Engineer: The target is an AB hydrolase-1 domain-containing protein from Fusarium oxysporum.

Target sequence: MSTPYDRVKGSEEHILDIGEGRQFAFAHNGPPASRVVVLSFTGLNSVGSVPDVPEPCREVGVHWIHPTLPGMGKSSARTPGDKYHVALVRDMTALLNHLYPTGDFDKLYVCGGSYVSRRLRQHAHMA

Starting minibinder: SKTNALRAIALALLELLMEKMEEMDEDDEMSYEDIVDDMEKLASKLIGGGGTVSIKVDDDGNFVIVVSADDQ

Modelled complex:
Amino acid sequence: MSTPYDRVKGSEEHILDIGEGRQFAFAHNGPPASRVVVLSFTGLNSVGSVPDVPEPCREVGVHWIHPTLPGMGKSSARTPGDKYHVALVRDMTALLNHLYPTGDFDKLYVCGGSYVSRRLRQHAHMA
Amino acid sequence: SKTNALRAIALALLELLMEKMEEMDEDDEMSYEDIVDDMEKLASKLIGGGGTVSIKVDDDGNFVIVVSADDQ
């Protein structure tokens, strides 16, 4: 395999310590220094899975990042009292600072599905 | 430094979009199109012409935010 894309089962889920006893899980695939980055929020069935990057995105050389939402899988729940979207964005800020500490990318896609919006509404009523 | 600004803008747009999505339960007929247009105008001012921003939201709430530093 001369491709930077991992297809091997069991490719690693990563855990980021984000302080105050909280951790955040993500998986990713593709060149770690790529200047084209995808931050993709997928459904529950993809929690902890290495992204299967589509062929057109592989041709571009995309670094595909698949975070696990707060309170799911190995990602800590939000701090009580925080609005869910605020906690999510704070955790994503920490993730991107970790993966790109010098901020070296040309293009960033942030993608989400209707599952994310439904979860936001659910947690907004409980907060 | 320029990509640090793009990262911050993308995450601020994500936060704002999610906040507006949360509010949609209260106003039923709020148009994503108008919200997105206002957000793109704001982001363009913050980038200052050194990049582009694009936001798309479908009727189901699926979204894509794209920020790019491609003024080369």
């Amino acid at each position: 395999m001369s491709t930077p894309y991992d297809r091997v089962k069991g490719s690693e889920e990563h855990i980021l310590d984000i302080g105050e006893g909280r951790q955040f899980a993500f998986a990713h695939n593709g060149p770690p220094a790529s200047r084209v980055v995808v931050l993709s929020f997928t459904g529950l069935n993809s929690v902890g899975s290495v992204p299967d990057v589509p062929e057109p995105c592989r041709e571009v050389g995309v670094h595909w990042i698949h975070p696990t939402l707060p309170g799911m899988g190995k990602s800590s729940a939000r701090t009580p009292g925080d609005k869910y979207h605020v906690a999510l964005v704070r955790d994503m800020t920490a993730l991107l600072n970790h993966l790109y500490p010098t901020g070296d990318f040309d293009k960033l896609y942030v993608c989400g599905g209707s599952y994310v919006s439904r979860r936001l509404r659910q947690h907004a009523h409980m907060a | 430094s320029k990509t640090n600004a793009l990262r911050a803008i993308a995450l601020a747009l994500l936060e704002l979009l999610m906040e507006k999505m949360e509010e949609m339960d209260e106003d039923d007929e709020m148009s994503y199109e108008d919200i997105v247009d206002d957000m793109e105008k704001l982001a363009s001012k913050l980038i200052g012409g050194g990049g582009t921003v694009s936001i798309k939201v479908d009727d189901d709430g699926n979204f894509v935010i794209v920020v790019s530093a491609d003024d080369q």

Analyst: All structures and binding outcomes here are computed, not measured.

Engineer: What happens with binder edits Glu15Ser and Ile65Arg? Helix residue Glu15 rests on target Val89, and strand residue Ile65 forms backbone hydrogen bonds with target Val110.

Analyst: The pair is predicted to be severely damaging, leaving no reliable pose. Serine may be too short, or arginine may unsettle the strand; their effects can't be separated.

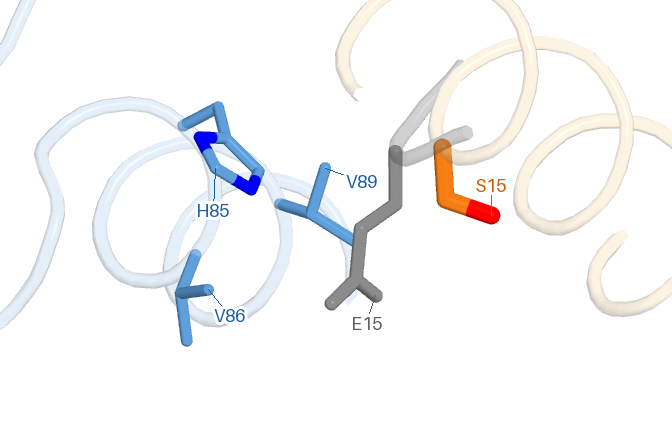
Glu15Ser, overlaid on the earlier pose, near target His85, Val86 and Val89, with the old side chain gray, the new orange and target residues blue. Each close-up shows one of several predicted models, with close polar atoms joined by dashes; the text counts only contacts that most of the models share.

Engineer: What about Asp60His? This binder loop residue only grazes target Ser114 and Ser117.

Analyst: It is predicted to be tolerated, and the starting design remains the current lead. Histidine brushes target Ser114 and Arg118, so the position probably contributes little.

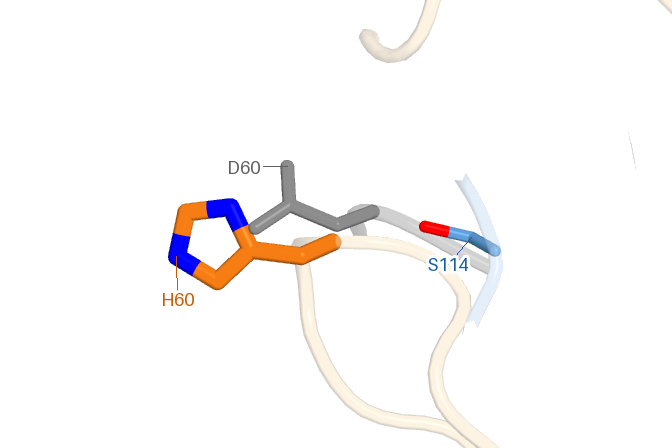
Asp60His beside target Ser114.

Engineer: And Glu22Asp with Asp60Ala? Binder Glu22 hydrogen-bonds to target His85 and touches Ala124, while Asp60 has those faint serine contacts.

Analyst: Predicted binding is about unchanged, so neither is kept. Asp22 forms a salt bridge with target Arg121, perhaps offsetting the lost contacts, and Ala60 skims target Ser114.

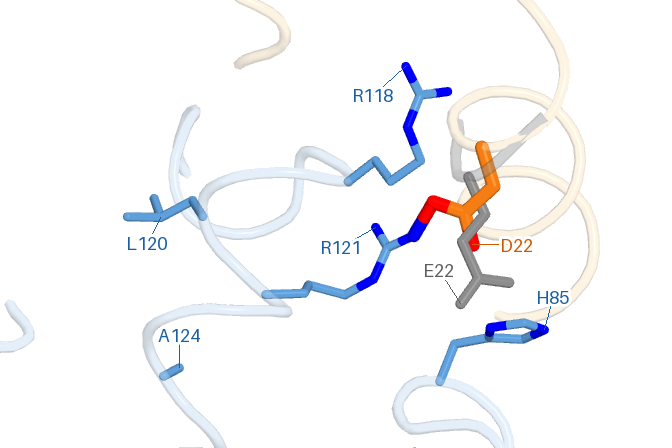
Glu22Asp near target His85, Arg121 and Ala124.

Engineer: The next step combines Asn4Gln and Phe63His. Binder Asn4 has no lasting contact, while Phe63 lies against target Val110, Cys111 and Gly112, pairing backbones with the glycine.

Analyst: That ranks far worse, with no dependable placement. I suspect the smaller, more polar histidine suits this hydrophobic patch poorly, though it isn't tested alone.

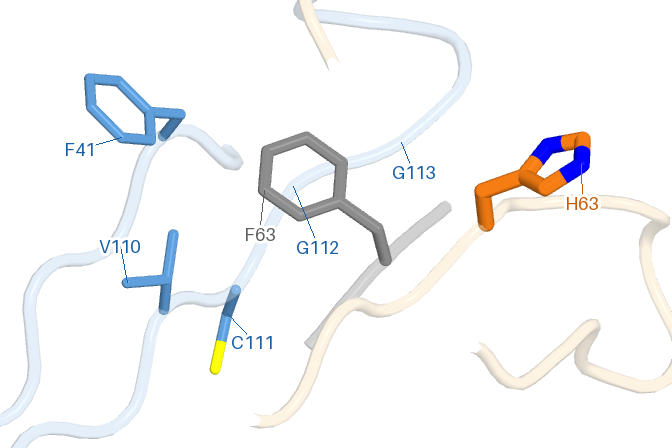
Phe63His near target Phe41, Val110 and Gly112.

Engineer: How do Glu19Asp and Phe63Arg fare? Binder Glu19 leans on target His85, and Phe63 covers Val110 through Gly112.

Analyst: The predicted effect is strongly negative, and the pose becomes uncertain. Burying arginine's charge could be costly, but the shortened residue 19 might also contribute.

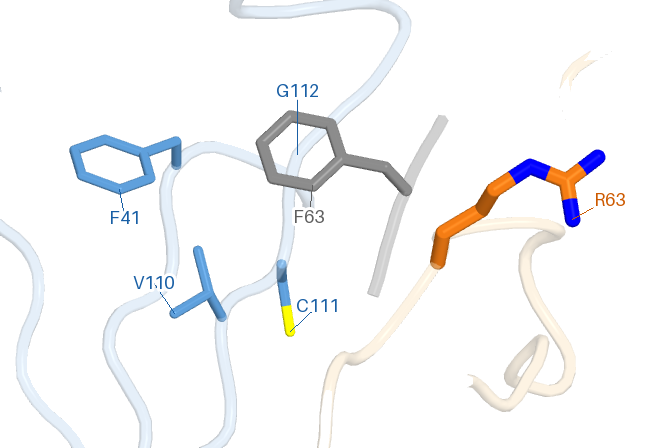
Phe63Arg near target Phe41, Val110 and Cys111.

Engineer: Consider Arg7Asn with Glu19His. Binder Arg7 hydrogen-bonds to target Asn97 and the backbones of Leu96 and Tyr100, and packs against Leu96 and Asn97. Glu19 touches target His85.

Analyst: Predicted binding is much weaker. His19 still meets target His85, but Asn7 touches Phe105 instead of arginine's partners. Losing that long hydrogen-bond donor is the likelier cause.

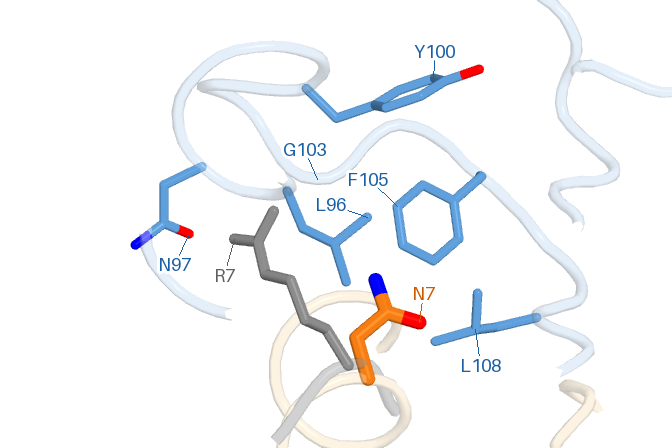
Arg7Asn near target Leu96, Asn97, Tyr100 and Phe105.

Engineer: What if Glu22Asp comes with Asn62Gln? Binder Glu22 contacts target His85 and Ala124; Asn62 touches target Gly113 and hydrogen-bonds to Ser114's backbone.

Analyst: This ranks about level, and the current lead stays. Asp22 now scarcely reaches target Arg121, and Gln62 keeps only the Gly113 contact. Both original hydrogen bonds appear dispensable.

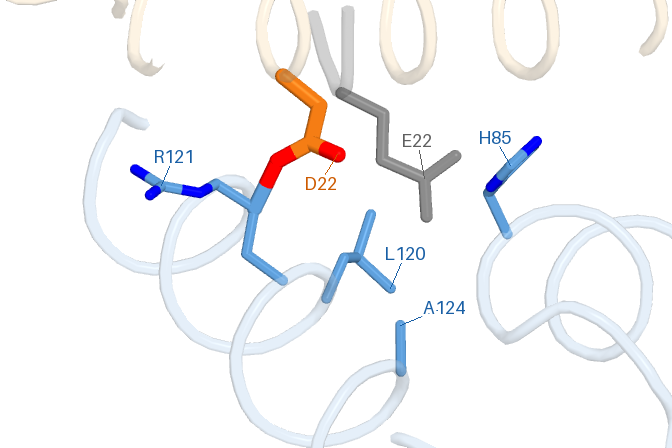
Glu22Asp near target His85, Leu120 and Arg121.

Engineer: And Glu19Leu plus Phe63Ala, changing the binder's contacts with target His85 and Val110 through Gly112?

Analyst: Together they are predicted to be highly damaging. No trustworthy pose emerges. Alanine plausibly leaves a cavity where the ring was, although leucine's part is unknown.

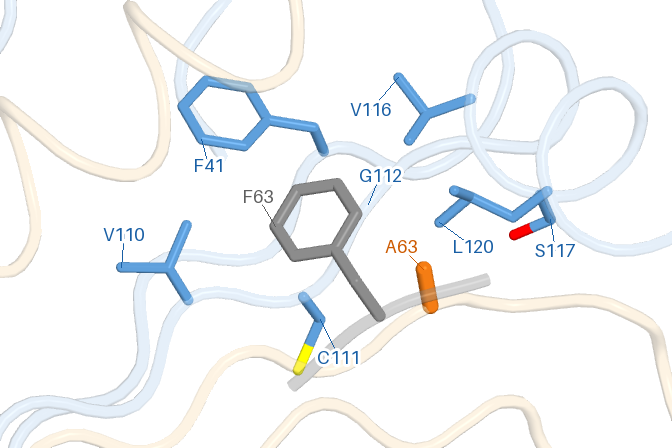
Phe63Ala near target Phe41, Val110 and Leu120.

Engineer: What does Phe63Ile do alone, at that same target patch around Val110?

Analyst: It ranks far worse, without a credible pose. Isoleucine is hydrophobic too, so the site seems to need phenylalanine's size or flat shape as well.

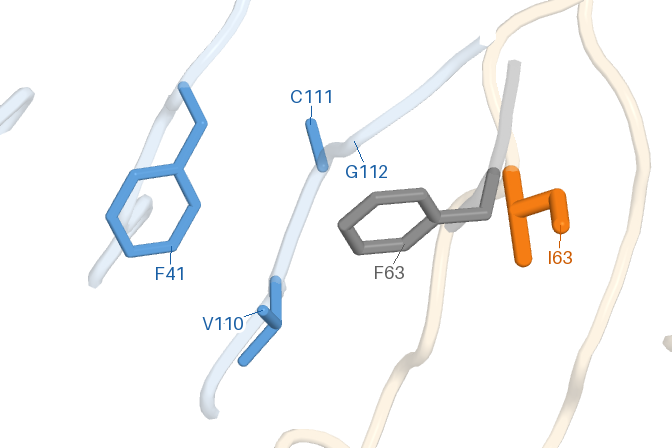
Phe63Ile near target Phe41, Val110 and Gly112.

Engineer: And Phe63Arg by itself, replacing the ring beside target Val110 through Gly112?

Analyst: Predicted binding is again far weaker, with the placement unresolved. This edit alone could explain the earlier result with Glu19Asp. Arginine has length, but presumably cannot replace a nonpolar ring.

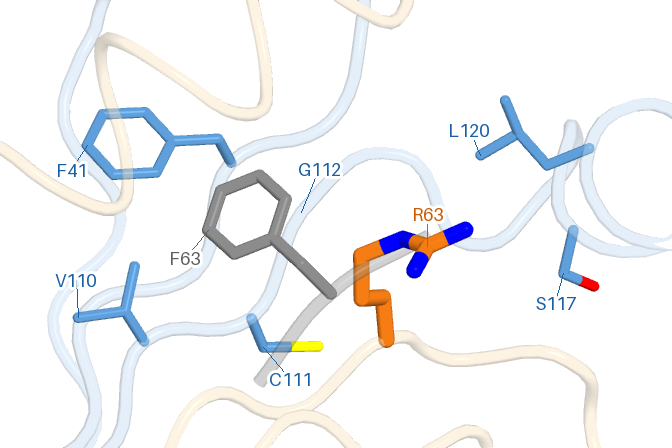
Phe63Arg near target Phe41, Val110, Ser117 and Leu120.

Engineer: What about Met18Asn and Asp25Glu? Binder Met18 nestles against target His85, Leu88 and Leu120; Asp25 has no persistent partner.

Analyst: The predicted effect is sharply negative, with no convincing pose. Putting a short polar group against those leucines looks more disruptive than lengthening an acid, but neither edit is isolated.

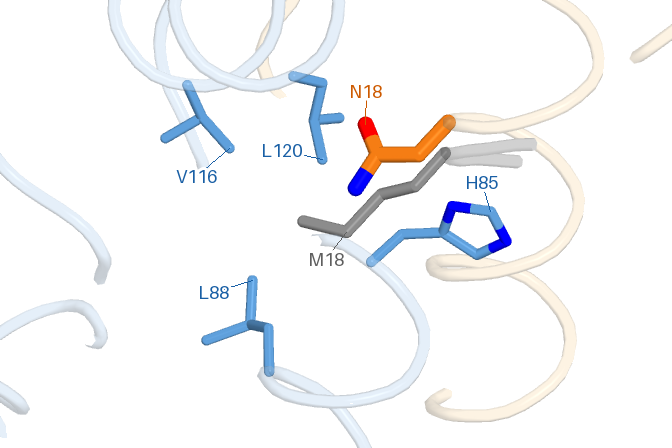
Met18Asn, overlaid on the earlier pose, near target His85, Leu88 and Leu120.

Engineer: Take Leu6Phe with Ala69Phe. Binder Leu6 lightly touches target Phe105 and Asp106, and Ala69 pairs its backbone with Asp106.

Analyst: That ranks worse. Phe6 packs more fully against both target residues, and Phe69 preserves the backbone bond, so the contacts don't explain the drop.

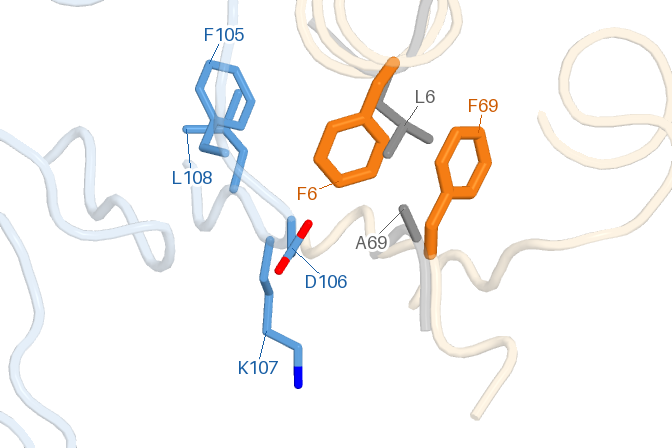
Leu6Phe and Ala69Phe near target Phe105, Asp106 and Lys107.

Engineer: How about Glu26Lys? Binder Glu26 makes no sustained contact with the target.

Analyst: It is predicted to be advantageous and becomes the current lead. Lysine has no steady partner either, so contacts offer no explanation. It might ease repulsion in this acidic stretch of the binder.

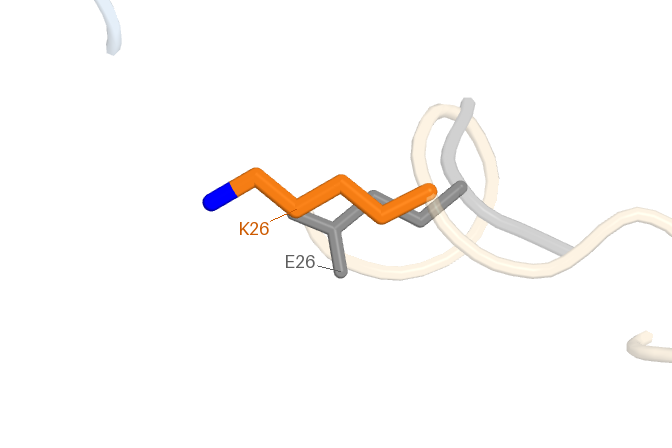
Glu26Lys, with no target residue near enough to draw.

Engineer: With Lys26 in place, what does Ser68Ala do? Binder Ser68 sits against target Lys107.

Analyst: Predicted binding is weaker. Alanine still touches Lys107, but binder Met21 loses its contact with target Ser117. Removing the hydroxyl may subtly shift how the binder sits.

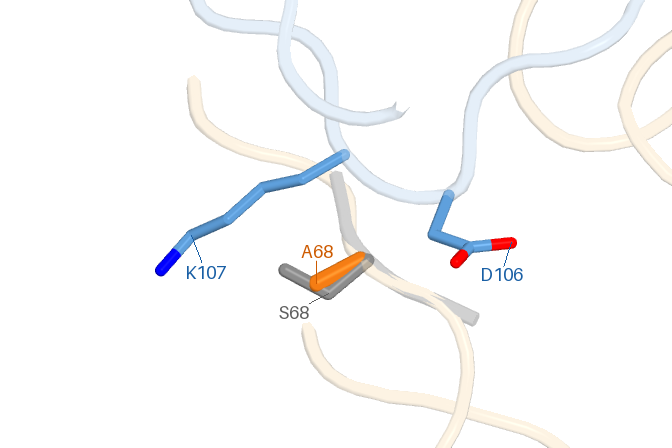
Ser68Ala beside target Asp106 and Lys107.

Engineer: And Leu6Ile with Leu11Met? Binder Leu6 grazes target Phe105 and Asp106, while Leu11 packs against target Met92, Thr93 and Leu96.

Analyst: The predicted effect is positive, and both join Lys26 in the current lead. Ile6 packs against target Phe105, Asp106 and Leu108, and Met11 against Val89 and Met92. Binder Thr3 gains a hydrogen bond to target Asp104's backbone, while binder Val67 stops packing against Leu108. The helix may fit more snugly, through either edit or both.

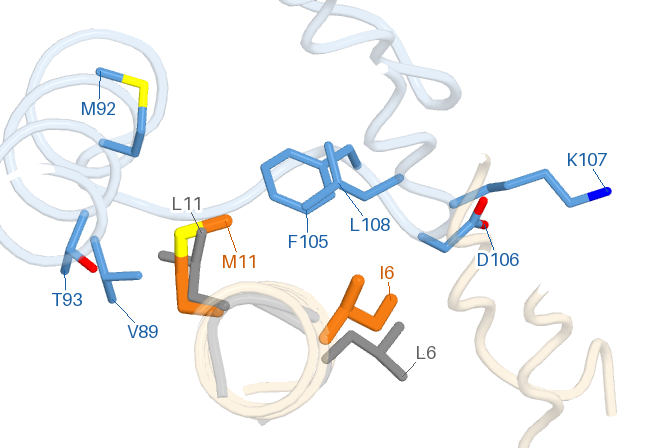
Leu11Met and Leu6Ile near target Val89, Met92, Phe105 and Leu108.

Engineer: What happens with Leu14Phe? Binder Leu14 sits among target Phe41, Val89 and Val110.

Analyst: It is predicted to be tolerated, with no real gain, so leucine stays. Phenylalanine keeps those contacts and adds target Leu88, suggesting room for a larger nonpolar group.

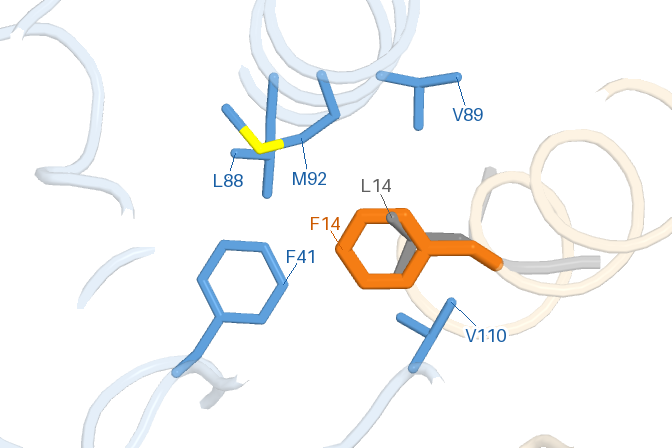
Leu14Phe among target Phe41, Leu88, Val89 and Val110.

Engineer: And Ile65Pro, where the binder's backbone pairs with target Val110?

Analyst: That ranks far worse and yields no reliable pose. Proline lacks the backbone amide hydrogen and distorts strands, so it probably breaks the pairing. The earlier Ile65Arg retains that hydrogen, so any harm there would need another explanation.

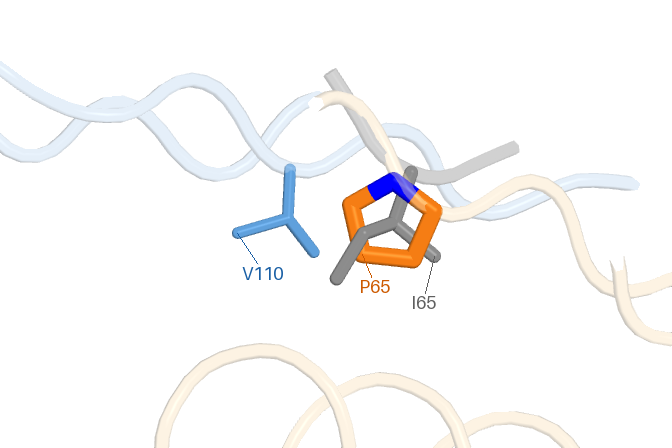
Ile65Pro beside target Val110.

Engineer: What about Leu14Tyr, in the target pocket formed by Phe41, Val89 and Val110?

Analyst: The predicted effect is negative. Tyrosine gains target Leu88 but loses Val110. Binder Arg7 picks up target Thr93, while binder Met11, Glu15 and Met18 lose Met92, Val89 and Leu88, respectively. Since phenylalanine is tolerated, the hydroxyl probably fits poorly and displaces the helix.

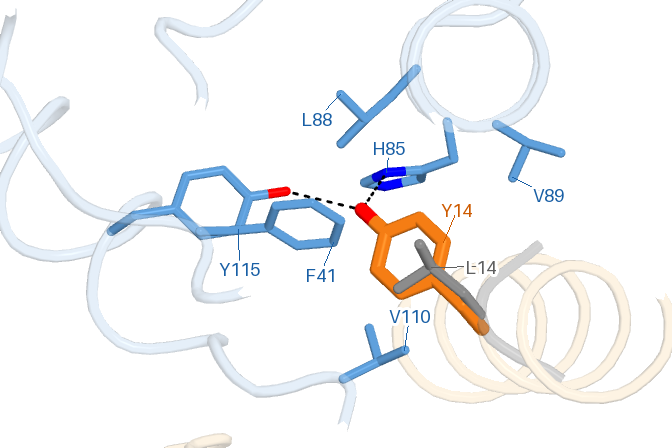
Leu14Tyr among target Phe41, Leu88, Val89 and Val110.

Engineer: How do Ile6Asp and Val66Ile fare? Binder Ile6 contacts target Phe105, Asp106 and Leu108; Val66 touches target Lys107 and Tyr109.

Analyst: Predicted binding is much weaker. Ile66 keeps its partners, but Asp6 has no stable contact. Despite gains elsewhere, binder Thr3 and Glu22 lose hydrogen bonds to the target backbone at Asp104 and His85. An acid beside hydrophobic residues and target Asp106 is the likelier cause.

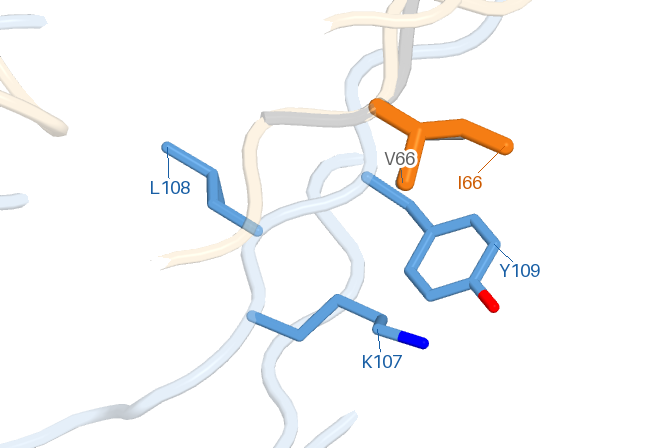
Val66Ile near target Lys107, Leu108 and Tyr109.

Engineer: Which design comes out best overall?

Analyst: The one carrying Leu6Ile, Leu11Met and Glu26Lys ranks better than the start and has a confidently predicted interface.

Final sequence: SKTNAIRAIAMALLELLMEKMEEMDKDDEMSYEDIVDDMEKLASKLIGGGGTVSIKVDDDGNFVIVVSADDQ

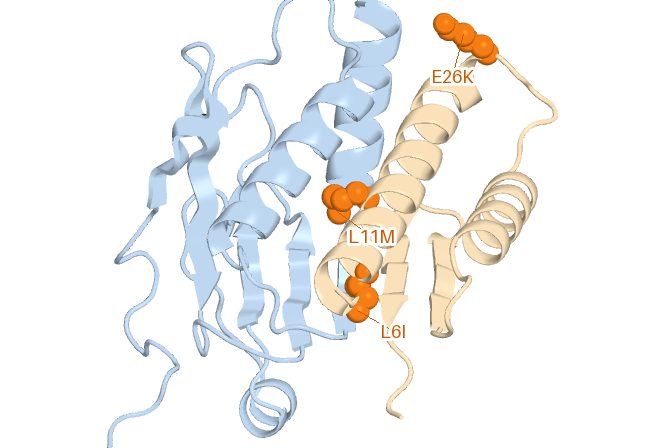
The final complex, with the target pale blue, the binder pale orange and the changed side chains as orange spheres.

Engineer: What does this target want from a binder?

Analyst: The predictions favor a strand paired with the target's backbone, beside a helix covering its hydrophobic surface. Binder residues 63, 65, 67 and 69 pair with target Gly112, Val110, Leu108 and Asp106. Phenylalanine at 63 has the clearest support, since every replacement tried loses the pose. Proline at 65 is disfavored, and serine is preferred over alanine at 68.

On the binder's helix, they favor leucine or phenylalanine at 14, but not tyrosine. Paired edits give less certain support for isoleucine at 6 with methionine at 11, a long hydrogen-bond donor at 7 and a hydrophobic side chain at 18. Binder positions 22, 60 and 62 accept the changes tried, and lysine is favored at 26, off the interface. Above all, the predictions favor keeping the strand pairing intact and keeping charged or short polar groups out of the hydrophobic contacts.